# Editing a minibinder against a DUF4160 protein

The target is a DUF4160 domain-containing protein from Campylobacterota: MPEISRFYRIRITIYFDDHPPSHFHAQYAEHEALFSIKDGEMTNGNLPNTAKKLVKKWYKLQKENILNAWEHIQNDEVFEKVPPLD

The starting design is a 69-residue minibinder: SDAAIDEALRLIKKYPDSANRFRAALIAVADKYIPPGNRAEREDFYRVMSPMHEGYAREHGVDPYANNQ

Predicted complex (target, then binder):
Amino acid sequence: MPEISRFYRIRITIYFDDHPPSHFHAQYAEHEALFSIKDGEMTNGNLPNTAKKLVKKWYKLQKENILNAWEHIQNDEVFEKVPPLD
Amino acid sequence: SDAAIDEALRLIKKYPDSANRFRAALIAVADKYIPPGNRAEREDFYRVMSPMHEGYAREHGVDPYANNQ
């Protein structure tokens, strides 16, 4: 399961063979949610509000790296881990 | 508020060895940025940030209680 980033106890994952629209998964504690790579909005699931804000903050900084990772994973190519929220 | 998050992340880095100082500073941040009476948002903020402070400290080889006094 390719984890593409991890920060502040949040795990970010992109799954192989996911279909459009492009998205990533964020997990914090027992919560999991999907976020659109196009606009960074949560589309499914739930997170505590502060965790959701942290994911959105990370997304704004890393959008291009997230999209590159998504494209490489869907093409079964080597991808680079995305820098964590610092 | 995004400003509250930015300050909390800075405080995690400023006080990695003092959970007491971190918590006191975090309360001041919540007082500044989270409206009075929004207890749910304040509790969510504390509940998320406290484990993040401890996790950050230990990940960097720091005891988060070393300098509590």

The site combines a target helix, carrying N49, T50, K53, L54 and K57, with neighbouring strands and loops that include F7 through I10, Y28, P48 and D86. Binder helix 1 lays I5 and L9 against this surface, while helix 3 contributes D44, V48 and M52. All structures and binding changes here come from computation, not from experiments.

Each trial edits the best design so far, called the incumbent, and is compared with it. Residues belong to the binder unless marked as the target's.

## The contact faces of helices 1 and 3

Trial 1 combines D6P, L9Q, D44Q and Y56K. D6 forms a salt bridge with target K57, L9 rests on target Y8 and L54, D44 hydrogen-bonds to target N49 and T50, and Y56 grazes target Y8. Given these edits, the model expects diminished binding. No reliable pose emerges. Proline may disturb helix 1, but no edit can be singled out.

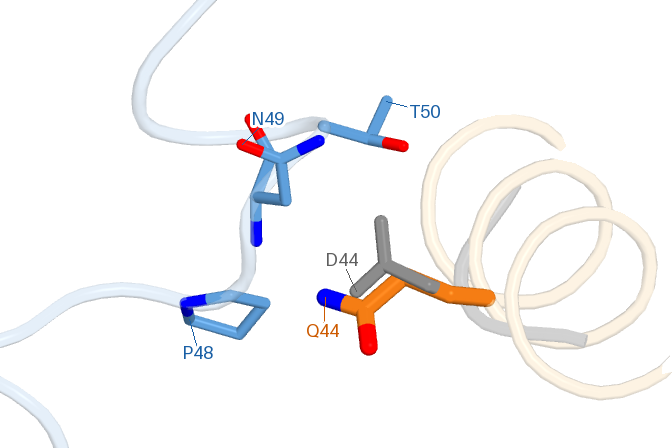
D44Q overlaid on the earlier pose, with the old side chain gray, the new one orange, and target P48, N49 and T50 blue. Here and below, any dashes link polar atoms that lie close in one sampled model; some don't hold up in repeat predictions, and the text doesn't count them.

Trial 2 makes K13I, replacing a lysine that hydrogen-bonds to the backbone of target D86. Predicted binding under this edit is impaired. The binder's placement becomes uncertain, perhaps because an isoleucine side chain cannot donate that bond.

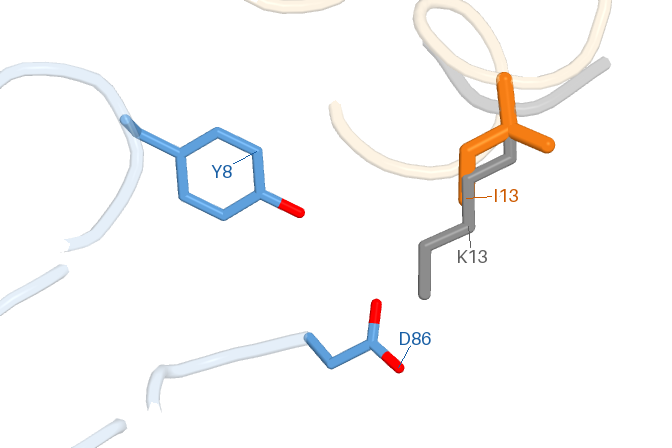
K13I beside target Y8 and D86.

Trial 3 tests L9E, at the leucine lying against target Y8 and L54. With this edit, the binder is predicted to grip the target worse. The model cannot place it confidently, and the likely reason is the cost of burying a charge among hydrophobic side chains.

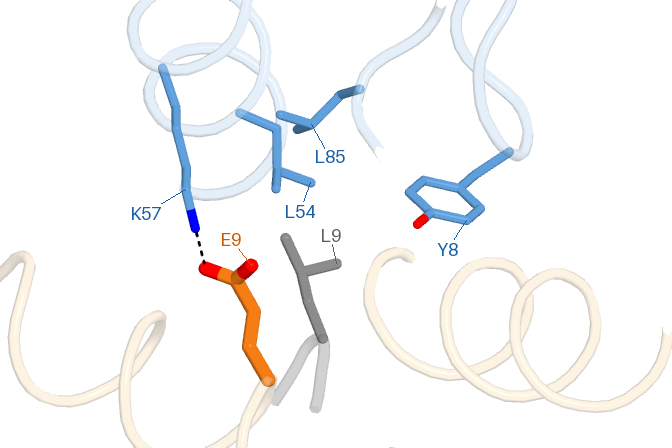
L9E with target Y8, L54, K57 and L85.

Trial 4 joins D6W and L9H to V48E and M52K. Alongside the helix 1 contacts already described, V48 touches target Y28, P48 and T50, and M52 sits among target Y8, I10, Y28 and L54. If these edits are made, the binder is expected to bind worse. Its pose is unresolved. Making three hydrophobic contacts polar is a plausible cause, though the D6 salt bridge goes too.

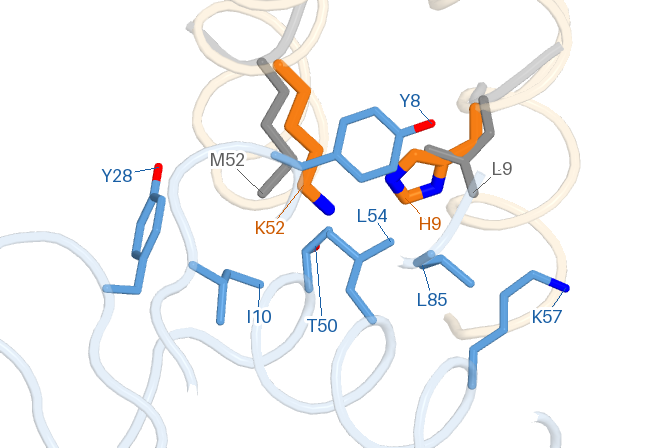
M52K and L9H overlaid on the earlier pose, near target Y8, I10, Y28 and L54.

Trial 5 pairs L9Y with Y56W, enlarging two residues that meet target Y8, the second only lightly. The substitutions reduce predicted affinity. There is no trustworthy pose to inspect, but the larger rings may crowd the target tyrosine.

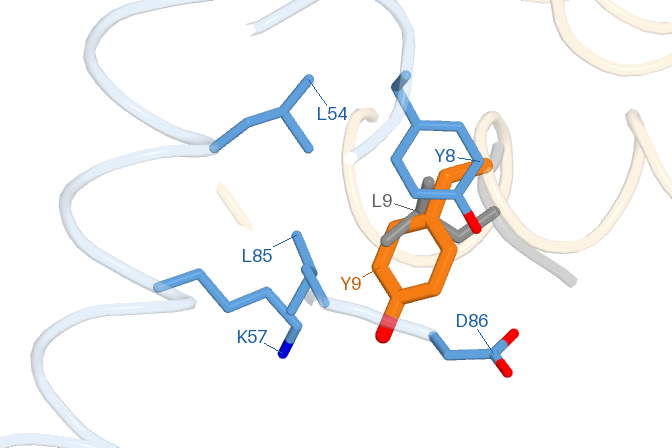
L9Y among target Y8, L54, K57, L85 and D86.

Trial 6 makes V48F and M52W, at two residues that lean on target Y28. Given this pair, the model expects weaker binding. It settles on no clear arrangement. Both replacements are hydrophobic, which suggests that size and shape also matter: rigid aromatic rings may not fit where a small valine and a flexible methionine do.

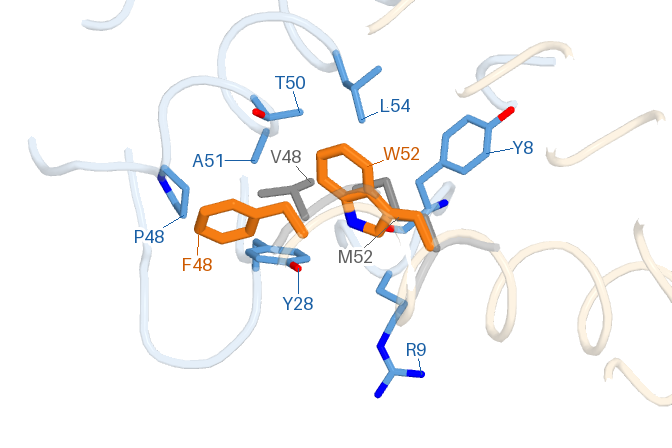
M52W and V48F near target Y8, Y28, P48 and L54.

Trial 7 combines I5L, L9T, K13Y and Y56K. I5 touches target K53 and L54, while the others collectively meet target Y8, L54 and D86. Modelled binding under these edits is impaired, and the pose is uncertain. Shortening L9 or losing the K13 hydrogen bond could contribute, but the effects cannot be separated.

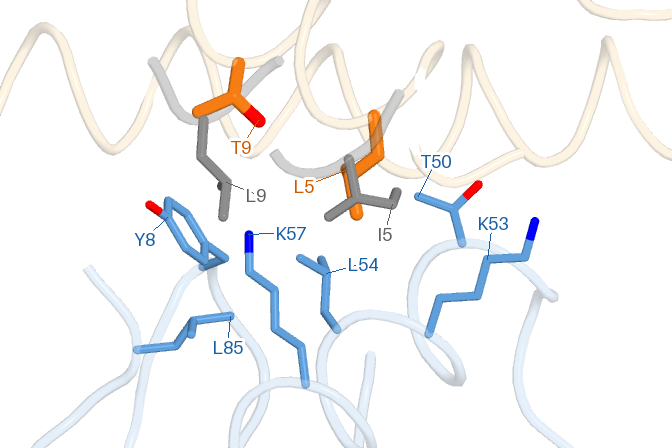
I5L and L9T facing target Y8, K53, L54 and K57.

Trial 8 tries V48R, at the valine nestled against target Y28, P48 and T50. With arginine here, the binder is expected to hold the target less well. No dependable pose results, probably because a long, charged side chain suits this compact spot poorly. The starting design remains the incumbent.

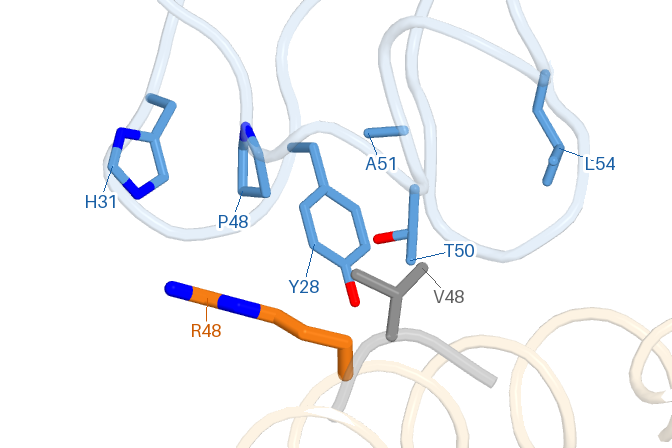
V48R near target Y28, H31, P48 and T50.

## Helix 3 along target R9 and Y28

Trial 9 makes R58E, reversing the charge of a residue with no consistent target contact. If this edit is made, the binder is predicted to bind far better, and the variant becomes the incumbent. E58 forms a salt bridge with target R9, so attraction probably replaces repulsion between two arginines. Elsewhere, I12 gains contact with target Y8, and M52 with target T50 and A51. E41 loses its salt bridge to target K53, and D44 releases target N49.

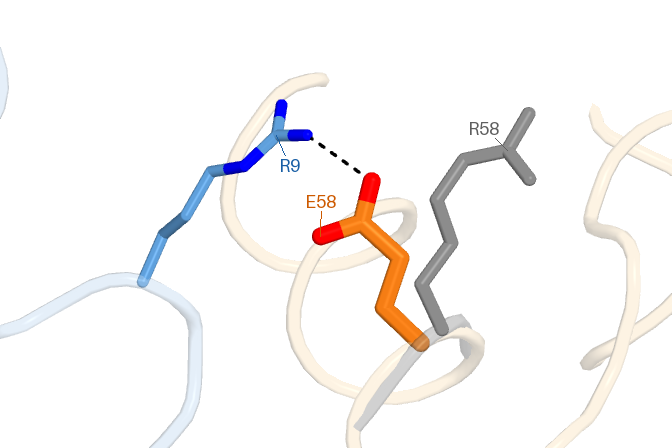
R58E and target R9, with the earlier binder overlaid on the variant's pose.

Trial 10 tests V48T. The valine contacts target Y28, P48 and T50, and its backbone hydrogen-bonds to that tyrosine. The substitution is roughly neutral for predicted affinity, so the incumbent stays. Threonine keeps the backbone bond but packs only against target T50. Its valine-like size and branching may explain why it is tolerated.

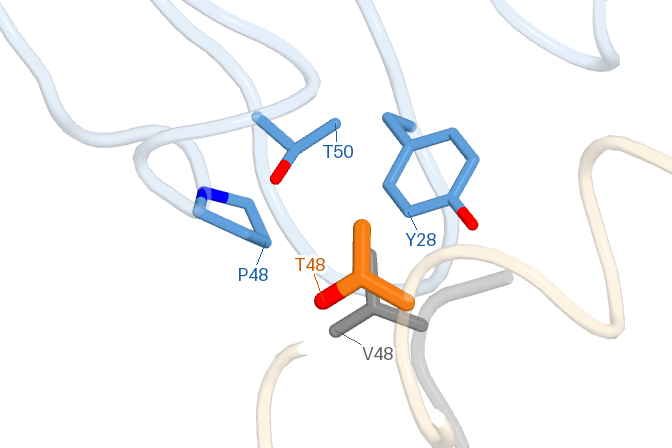
V48T beside target Y28, P48 and T50.

Trial 11 pairs S1A with E58S. S1 only brushes target K53, whereas E58 holds the bridge to target R9. Given these edits, the model expects greatly diminished binding. The pose is no longer well defined. In light of trial 9, losing the negative charge is the likelier cause, although S1A is not tested alone.

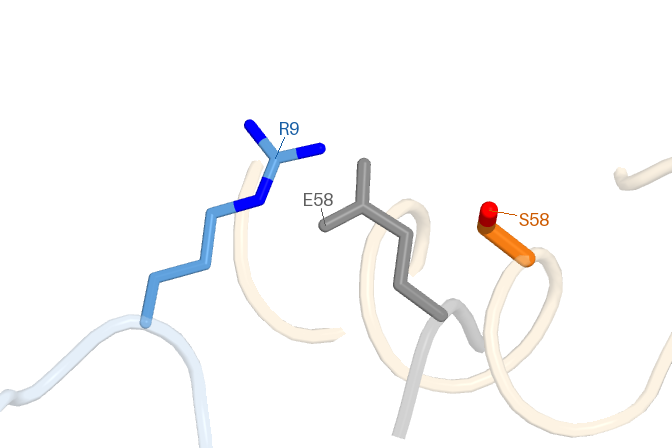
E58S beside target R9.

## Around the target helix, Y8 and Y28

Trial 12 makes I5L and R39P. I5 now lies against target T50 and K53, and R39 has no stable partner on the target. Predicted binding under this pair is improved, and both edits are carried forward. L5 adds contact with target L54, the M52 backbone gains a hydrogen bond to target Y28, and V48 leaves target T50. Leucine may fit the target helix better, but proline could also contribute by shaping the start of helix 3.

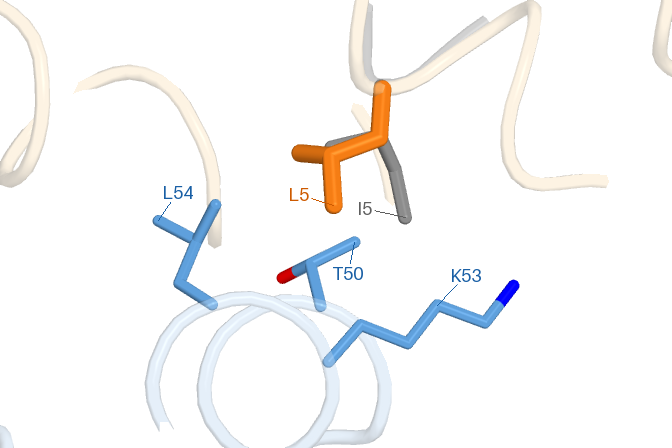
I5L against target T50, K53 and L54.

Trial 13 combines Y56H and E59D. Y56 rests on target Y8, while E59 touches target F7 and hydrogen-bonds to the backbone of target Y8 and R9. With these edits, the modelled grip is far worse. Neither new residue keeps a steady contact, and the binder shifts, with V48 losing its bond to target Y28. Both side chains are shorter, so insufficient reach at either position is a reasonable guess.

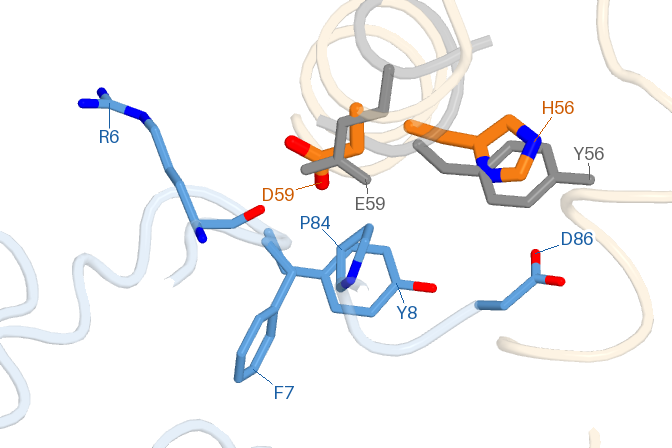
E59D and Y56H near target R6, F7, Y8 and D86, with the earlier binder overlaid on the variant's pose.

Trial 14 makes A30M in helix 2, where the alanine has no regular contact with the target. If it is made, the binder is expected to bind worse. M30 finds no target partner either. P51 and M52 lose interactions with target Y28, while D44 gains hydrogen bonds to target N49 and T50. The contacts offer no direct explanation, though added bulk might alter how the binder's helices sit together.

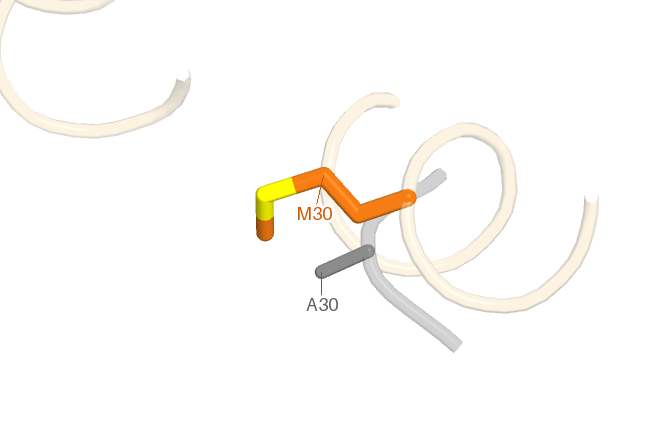
A30M, with no target residue close enough to draw.

Trial 15 tests P51D, at a helix 3 proline that touches target Y28. The substitution enhances predicted affinity and joins the incumbent. D51 keeps that packing and adds a hydrogen bond to the tyrosine, while the V48 and M52 backbones lose theirs. L9 also reaches target K57 and L85, and K13 forms a salt bridge with target D86. The gain may reflect the new polar contacts, the removal of a proline from a helix, or both.

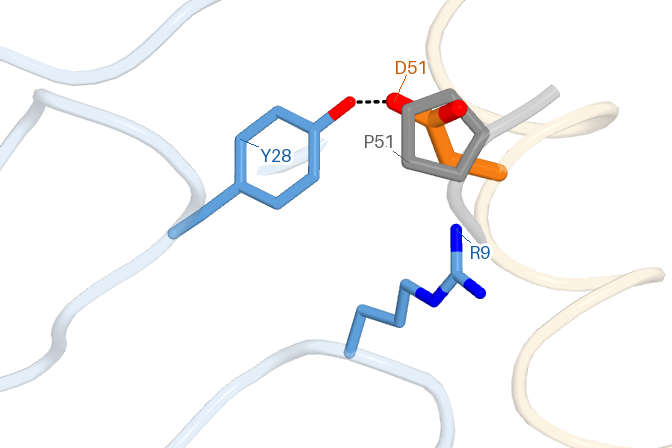
P51D with target R9 and Y28.

## The rim: target K57, D86 and R6 through R9

Trial 16 makes D6L, replacing the aspartate paired with target K57. Given this edit, the model expects diminished binding. Leucine still touches the lysine but cannot form a salt bridge, and L9 loses its own contact with it. Charge pairing appears to be worth more here than nonpolar contact.

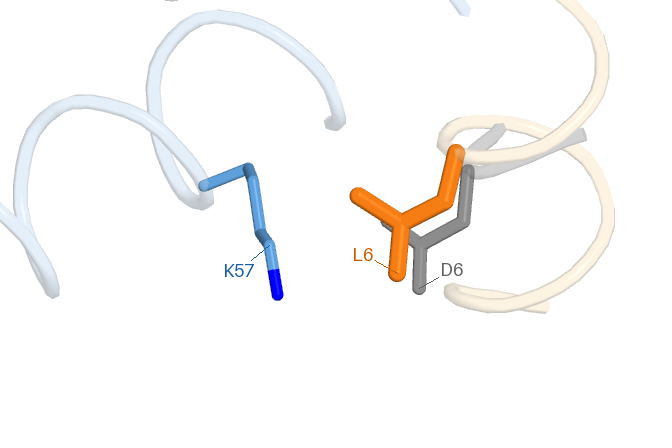
D6L beside target K57.

Trial 17 tries Y56R, at the tyrosine resting on target Y8. Predicted binding under this edit is about preserved, and the incumbent is unchanged. Arginine maintains the packing and adds a salt bridge to target D86. That bridge may only just repay the cost of taking water away from two charges.

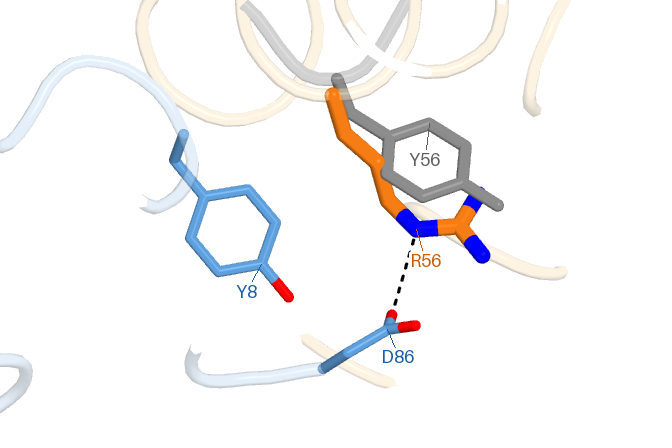
Y56R with target Y8 and D86.

Trial 18 combines S18D, S50V, Y56R and E59L. Neither serine steadily contacts the target, Y56 lies on target Y8, and E59 hydrogen-bonds to that residue's backbone. With these edits, the binder is predicted to grip better, and all four are kept. R56 stays against target Y8, while L59 spreads across target R6, F7 and Y8. D51 gains a salt bridge to target R9, which M52 now touches too. Leucine's broader packing is a plausible explanation, but the serine replacements could act indirectly.

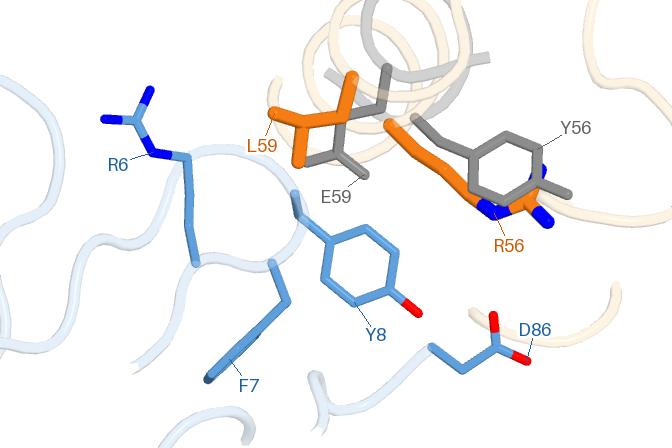
E59L and Y56R with target R6, F7, Y8 and D86.

Trial 19 makes R56Y, restoring tyrosine where arginine leans on target Y8. If this edit is made, the binder is expected to bind about equally well, so the incumbent keeps R56. Tyrosine makes the same contact, although D51 loses its bridge to target R9. Together with trial 17, this suggests that Y56R contributes little to the gain in trial 18.

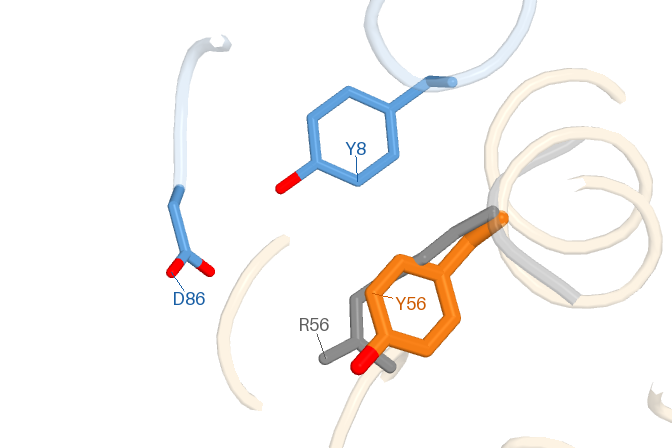
R56Y beside target Y8 and D86.

## The whole interface

The best design comes from trial 18 and carries I5L, S18D, R39P, S50V, P51D, Y56R, R58E and E59L. It is predicted to bind far better than the start, with a confidently modelled interface.

Its sequence is: SDAALDEALRLIKKYPDDANRFRAALIAVADKYIPPGNPAEREDFYRVMVDMHEGRAELHGVDPYANNQ

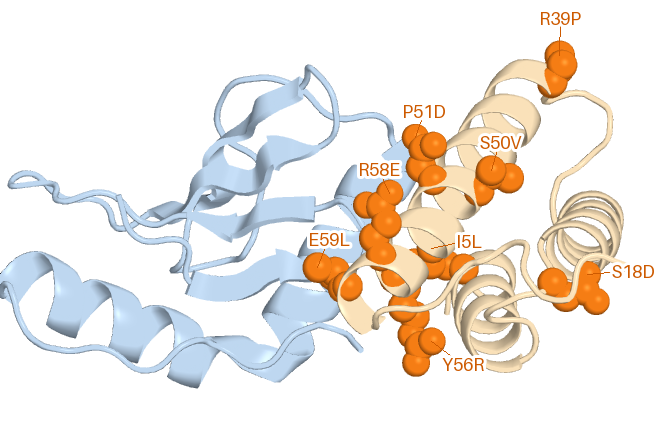
The final complex, with the target pale blue, the binder pale orange, and side chains that differ from the start shown as orange spheres.

The predictions favor a hydrophobic centre of moderately sized side chains. L5, L9, I12, V48 and M52 together cover target Y8, I10, Y28, P48 and L54. Glutamate at position 9 and arginine at 48 are each disfavored, whereas threonine at 48 is tolerated. Larger aromatics at 9, 48 and 52 fare poorly, though they are tested only in combinations.

Around that centre, the predictions favor acidic residues facing the target's basic ones. The clearest case is E58 opposite target R9, which also pairs with D51 and E54. D2 and D6 meet target K53 and K57, respectively. Hydrogen bonds from D44 to target N49 and T50, and from D51 to target Y28, complete the rim, and lysine is preferred over isoleucine at position 13.

Near target F7 and Y8, the model seems to prefer side chains long enough to pack: tyrosine or arginine at 56 and, less certainly, leucine at 59. On these predictions, the changes to avoid are shortening those two together, placing charge in the hydrophobic centre, enlarging A30 to methionine, and removing the acids at 6 and 58.